# Mutating a nanobody against a Streptomyces MarR family regulator

Target, a MarR family transcriptional regulator from Streptomyces (possibly a single domain of it): MLGEMVLNFMAAHPDEAFTATAISRSIERSSGAIANSLVTLAKRGTVRQVTDQPRRYQYVPAQDASSATAGN

Starting binder, a 121-residue nanobody: QVQLVESGGGLVQAGGSLRLSCAASGFTGTAQMAWWYRQAPGKEREWVAAISLNFDMTWYADSVKGRFTISRDNAKNTVYLQMNSLKPEDTAVYYCNVLVEDSSGNRWDYWGQGTQVTVSA

Structure prediction before any mutation:
Amino acid sequence: MLGEMVLNFMAAHPDEAFTATAISRSIERSSGAIANSLVTLAKRGTVRQVTDQPRRYQYVPAQDASSATAGN
Amino acid sequence: QVQLVESGGGLVQAGGSLRLSCAASGFTGTAQMAWWYRQAPGKEREWVAAISLNFDMTWYADSVKGRFTISRDNAKNTVYLQMNSLKPEDTAVYYCNVLVEDSSGNRWDYWGQGTQVTVSA
Repeated sequence: MLGEMVLNFMAAHPDEAFTATAISRSIERSSGAIANSLVTLAKRGTVRQVTDQPRRYQYVPAQDASSATAGN
Repeated sequence: QVQLVESGGGLVQAGGSLRLSCAASGFTGTAQMAWWYRQAPGKEREWVAAISLNFDMTWYADSVKGRFTISRDNAKNTVYLQMNSLKPEDTAVYYCNVLVEDSSGNRWDYWGQGTQVTVSA
């Protein structure tokens, strides 16, 4: 799925914020489709919008499993 | 019980090589991503390399490109970091980090305990 590919790319660069155009160049997929995926990912809380002009999104880290499991 | 166990660290002379392993066991769900991070004394943890297990894509920090290679062995549930042409600046504790998506769609980050790499001049 495109959304999973976008999320994986952003997760690989968790300290960087990306425009849809920048992601499009890196994974060679449509920037319009990526922009739609980013809106969906932001609604799910897996990325967050960090600037508005241009729109840039950044990966939101997953839950730390040590806080949710007893297995250390 | 989920565990990530790093191994392969040690003392090596500059120019040498080491291969780190991160063996995963006990998780339920699908491993999506794996990373190697490192932390030298008195410094913040820094990202080194990443691999997408879904799409088999890899990424590297500029400081390690051409010297380090991240890879995986799905049959052994193991992620590797091959480190060549080591420099004293690579001295750090290296951490494995794995992202798992469970059957409910929740995403979890697991971290290993770290393995020490020391590169002497």

The site had two parts. The target's N-terminal helix, from E4 to A12, and the adjoining loop residue H13 faced the binder's CDR1, CDR2 and framework W47. The target's stretch around Q63 and A65 lay along CDR3, held by backbone hydrogen bonds.

All structures and outcomes here were predicted, and none was measured. Each candidate was compared with its parent, the best design at that point. Numbering is sequential along each chain, with no antibody scheme applied, and mutations always refer to the binder.

## 1. W59V

In CDR2, W59 rested against the target's F9, A12 and H13. Valine here was strongly disfavored by the calculation, and the candidate could not be placed reliably on the target. A short, branched side chain probably could not cover the surface that the indole had spanned.

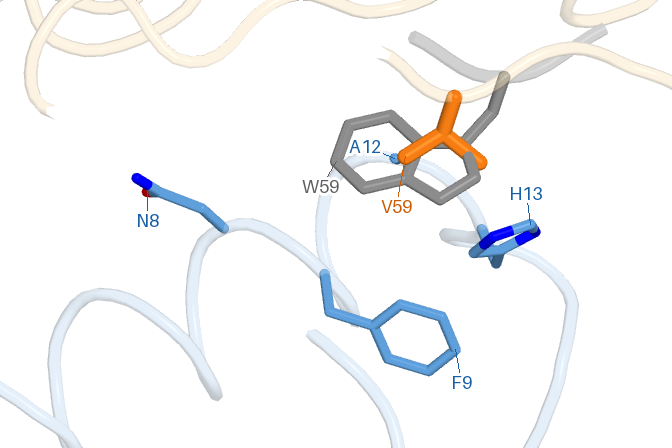
W59V near target N8, F9, A12 and H13, with the old side chain gray, the new one orange and target residues blue. Only one of the repeated predictions is pictured each time, with dashes for its possible hydrogen bonds; the text goes by what most predictions agree on, which may be fewer bonds.

## 2. F55D/N106D/D109E

F55 in CDR2 lay against target E4 and M5. In CDR3, N106 grazed target Q63, and D109 made backbone hydrogen bonds with Q63 and A65. The combination was computed to be unfavorable and gave no dependable pose. Replacing a ring with a carboxylate beside the target's acidic E4 was one plausible cause, but the mutations could not be separated.

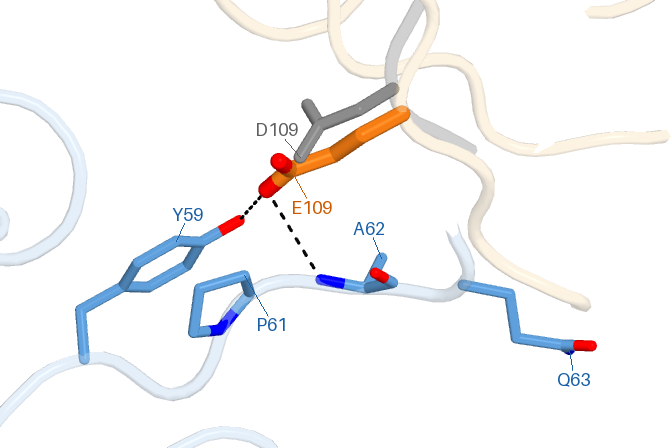
D109E with target Y59, P61, A62 and Q63.

## 3. F55H

This candidate changed only F55, the ring covering target E4 and M5. The calculation disfavored it, leaving the binder's placement uncertain. Histidine is aromatic but smaller and more polar, so the result suggested that this end of the helix preferred a nonpolar partner, in keeping with the earlier aspartate candidate.

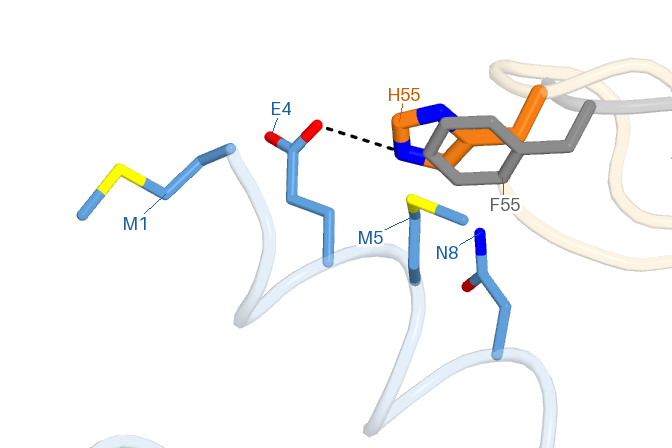
F55H beside target M1, E4, M5 and N8.

## 4. S52Y

S52 in CDR2 sat against target N8 and hydrogen-bonded to it. Tyrosine was computed to be highly unfavorable, and no trustworthy complex emerged. So close to the helix, there was probably too little room for a phenol ring.

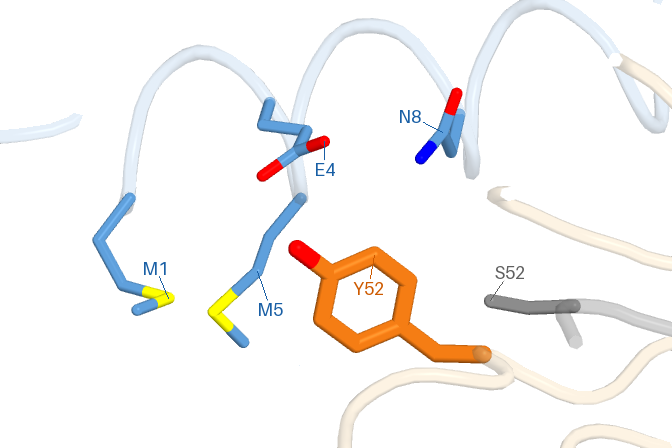
S52Y with target M1, E4, M5 and N8.

## 5. L99M

L99 in CDR3 made only glancing contact with the target's Y59 and A62. Methionine was favored by the calculation, and this candidate became the parent. M99 touched the same residues just as lightly, while binder D109 gained contact with target A62. The more flexible side chain may have let CDR3 settle, though its own contacts did not explain the gain.

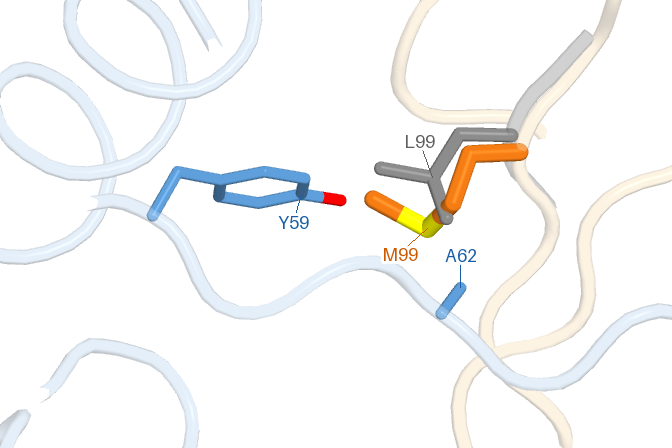
L99M near target Y59 and A62.

## 6. W59L

The parent still had W59 against target F9, A12 and H13. With leucine there, the calculation strongly disfavored the design. L59 kept A12 and H13 but lost F9. As with valine, a smaller side chain seemed unable to span the patch in this arrangement of the chains.

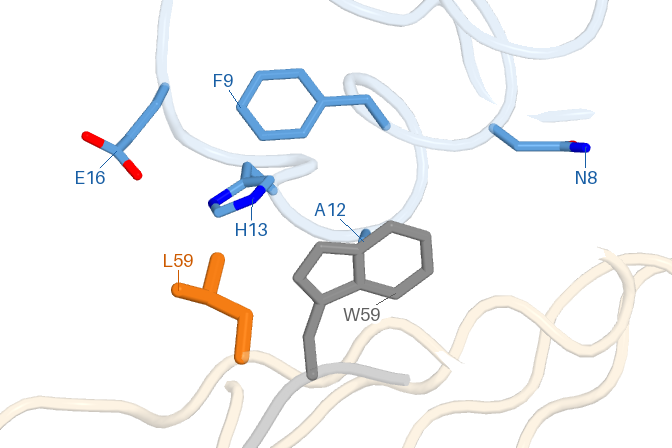
W59L with target N8, F9, A12, H13 and E16.

## 7. A50G/W59L/D109T

In CDR2, A50 contacted target A12, and W59 contacted F9, A12 and H13. In CDR3, D109 lay against target A62 and made backbone hydrogen bonds with Q63 and A65. Together the mutations were computed to be favorable, and all three were carried forward.

The pose shifted. G50 only brushed target N8, while L59 now met M5, N8, F9 and I27, a largely hydrophobic group suited to leucine. T109 kept the contacts of D109 and added target D64. In CDR1, M33 moved from target A11 and A12 to E4 and L7, and W35 switched its hydrogen bond from the backbone of A11 to that of N8.

Since W59L alone had been unfavorable, its effect evidently depended on one or both companions. Removing the methyl at position 50 may have let the helix reseat, and threonine may have suited the acidic D64 better than aspartate, but neither was tested alone.

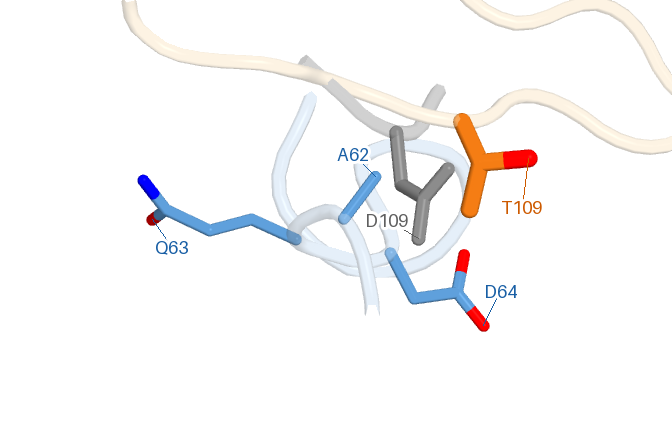
D109T alongside target A62, Q63 and D64.

## 8. E101R

E101 in CDR3 had no persistent contact with the target. Reversing its charge was computed to be roughly neutral, so the parent stayed. R101 just reached target T46, and binder M57 lost contact with N8. The position was probably too peripheral for its charge to matter.

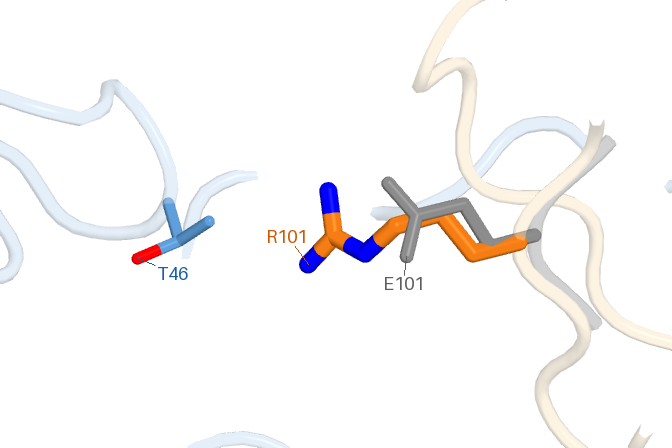
E101R near target T46.

## 9. R107M

R107 in CDR3 lay against target T46 and A62 and hydrogen-bonded to the target's Y59 and the backbone of V60. Its own backbone paired with Q63. The mutation was heavily disfavored by the calculation, and the pose became unreliable. Methionine is also long and flexible but lacks the guanidinium group, so the lost side-chain hydrogen bonds were the likely cause.

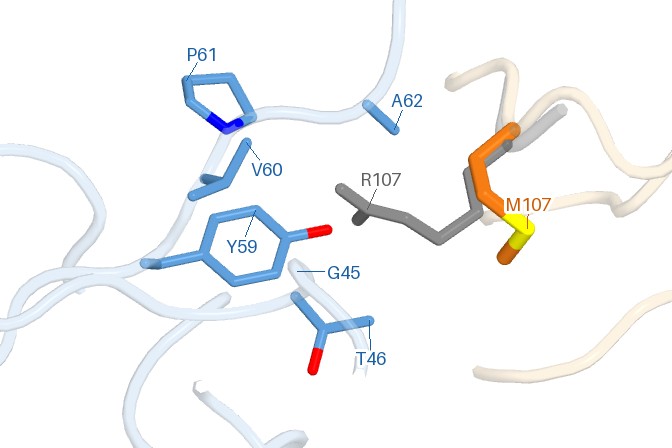
R107M laid onto the parent's pose, with target G45, T46, Y59, V60, P61 and A62.

## 10. S52V

In the shifted pose, S52 hydrogen-bonded to target E4. The calculation favored valine, which was kept in the new parent. V52 gave up that bond and nestled against E4 and N8, while binder M57 traded contact with N8 for M1. A compact nonpolar group apparently filled the space along the helix better than serine, without the bulk of the tyrosine tried in the earlier pose.

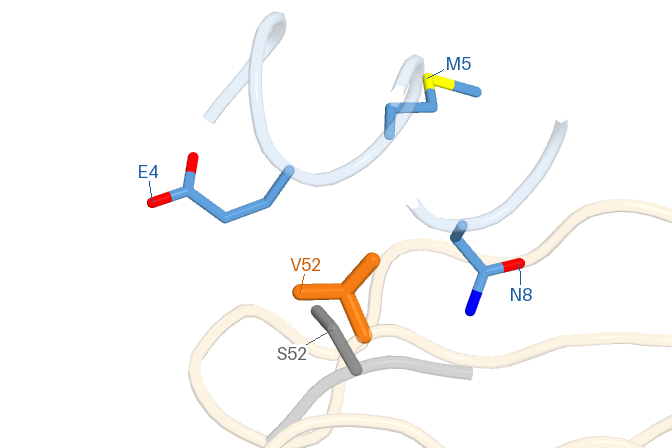
S52V beside target E4, M5 and N8.

## 11. E101R

E101 still had no steady partner on the target when arginine was tried in the V52 parent. The calculation was indifferent to the change, and it was not kept. R101 formed no lasting contact, although binder L59 picked up target N8. Again, position 101 appeared to contribute little.

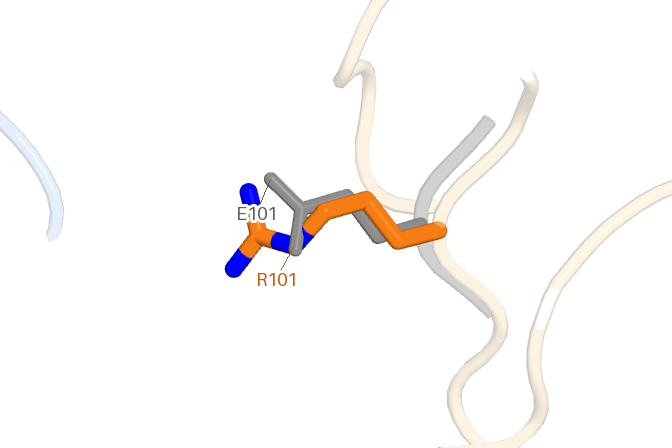
E101R, with no target residue close enough to be drawn.

## 12. M33K

M33 in CDR1 lay across target E4, L7 and N8. Lysine was computed to be very unfavorable, with no well-defined placement on the target. A salt bridge to E4 was conceivable, but the cost of burying a charge beside L7 may have outweighed it.

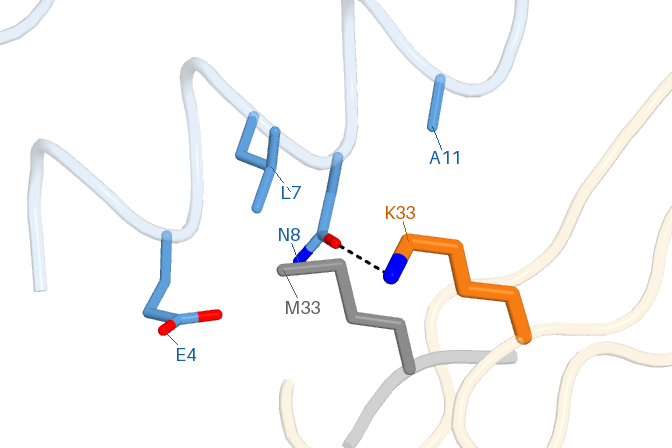
M33K with target E4, L7, N8 and A11.

## 13. L59F

Binder L59 sat among target M5, F9 and I27. The calculation came out strongly against phenylalanine and could not settle on a pose. Although tryptophan had suited the original arrangement, this position now faced a different hydrophobic recess, which probably could not take a rigid ring.

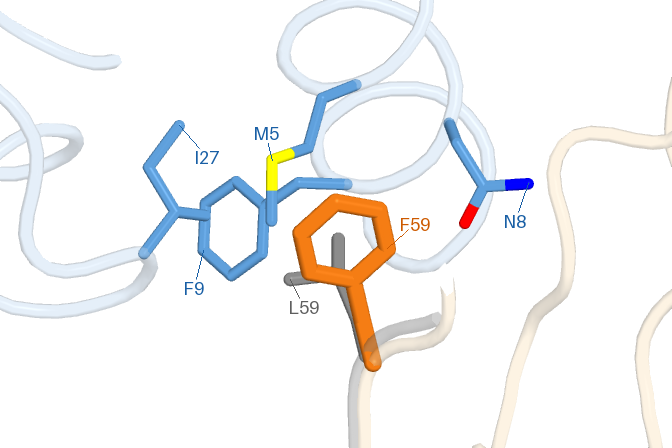
L59F laid onto the parent's pose, with target M5, N8, F9 and I27.

## 14. M33L

This candidate put leucine at M33, which contacted target E4, L7 and N8. It was sharply disfavored by the calculation, and the model of the complex was uncertain. Taken with lysine, this suggested that neither hydrophobicity nor length was enough alone, and that methionine fitted by being both nonpolar and unbranched.

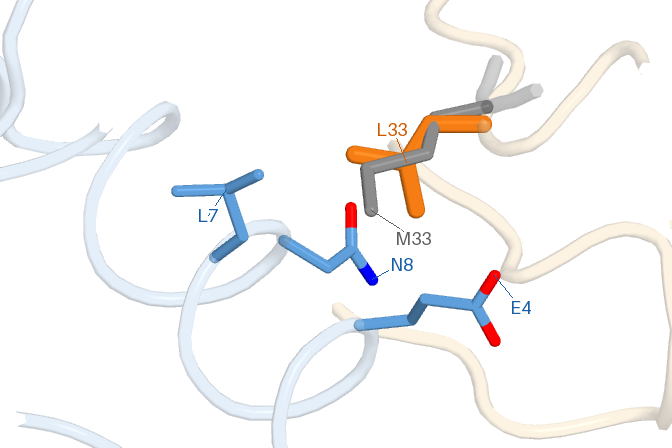
M33L beside target E4, L7 and N8.

## 15. T109P

T109 touched target D64 and made backbone hydrogen bonds with Q63 and A65. Proline was computed to be strongly unfavorable, and no credible pose remained. Unlike aspartate or threonine, proline has no backbone NH and restricts the chain's shape, which probably broke the pairing with the target.

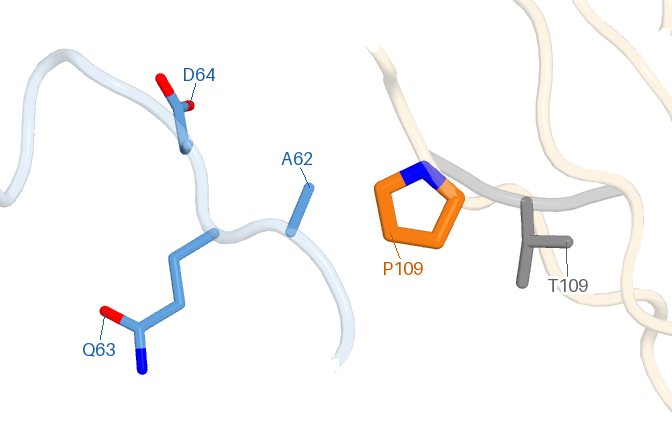
T109P with target A62, Q63 and D64.

## 16. M57Y/W108E/T109R

M57 in CDR2 contacted target M1 and M5. In CDR3, W108 covered target Q63 and A65, while T109 paired with their backbone and touched D64. The calculation disfavored this set by a wide margin and found no reliable placement. Added bulk at 57, loss of the ring at 108 or the long charged chain at 109 could each have contributed.

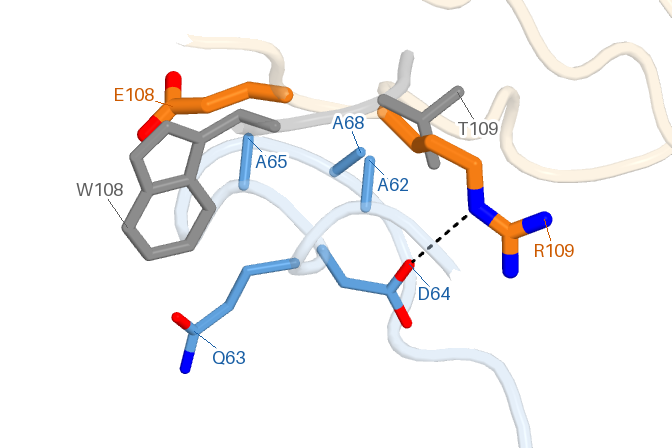
T109R and W108E with target A62, Q63, D64, A65 and A68.

## Final design

The best design was candidate 10: QVQLVESGGGLVQAGGSLRLSCAASGFTGTAQMAWWYRQAPGKEREWVAGIVLNFDMTLYADSVKGRFTISRDNAKNTVYLQMNSLKPEDTAVYYCNVMVEDSSGNRWTYWGQGTQVTVSA

It carried A50G/S52V/W59L/L99M/D109T and was strongly favored over the starting nanobody by the calculation, with a confidently predicted interface.

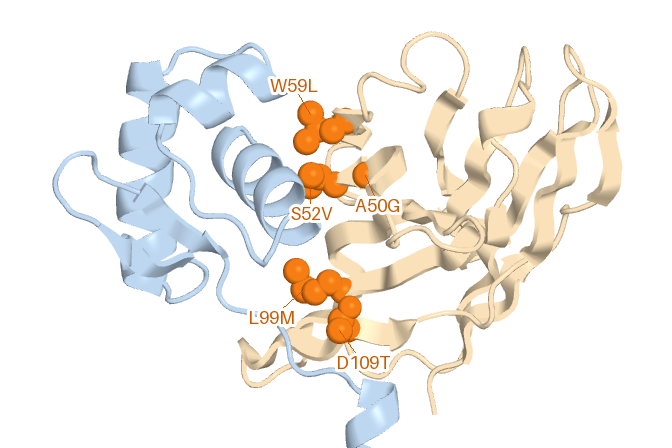
The final complex, with the target pale blue, the binder pale orange and side chains that differ from the start as orange spheres.

## What the predictions favored

Along the target's helix, the predictions favored closely fitted nonpolar side chains on the binder: an unbranched methionine at 33 against E4, L7 and N8, a compact valine at 52, and phenylalanine at 55 over M1 and E4. Leucine at 59 suited target M5, F9 and I27, but was favored only in the shifted pose that came with G50 and T109. Binder W35 and the I51 backbone hydrogen-bonded to target N8, and W47 covered A12 and H13, though these positions were never varied.

In CDR3, the predictions favored arginine at 107, donating hydrogen bonds to target Y59 and V60, and a backbone at 107 and 109 free to pair with target Q63 and A65. Methionine was preferred to leucine at 99 for unclear reasons, while the charge at 101 mattered little.

The changes to avoid, by these calculations, were lysine or leucine at 33, a large ring at 52, a polar residue at 55, loss of the guanidinium at 107 and proline at 109. At binder position 59, size had to match the pose: smaller side chains were disfavored in the original arrangement, and an aromatic ring in the shifted one.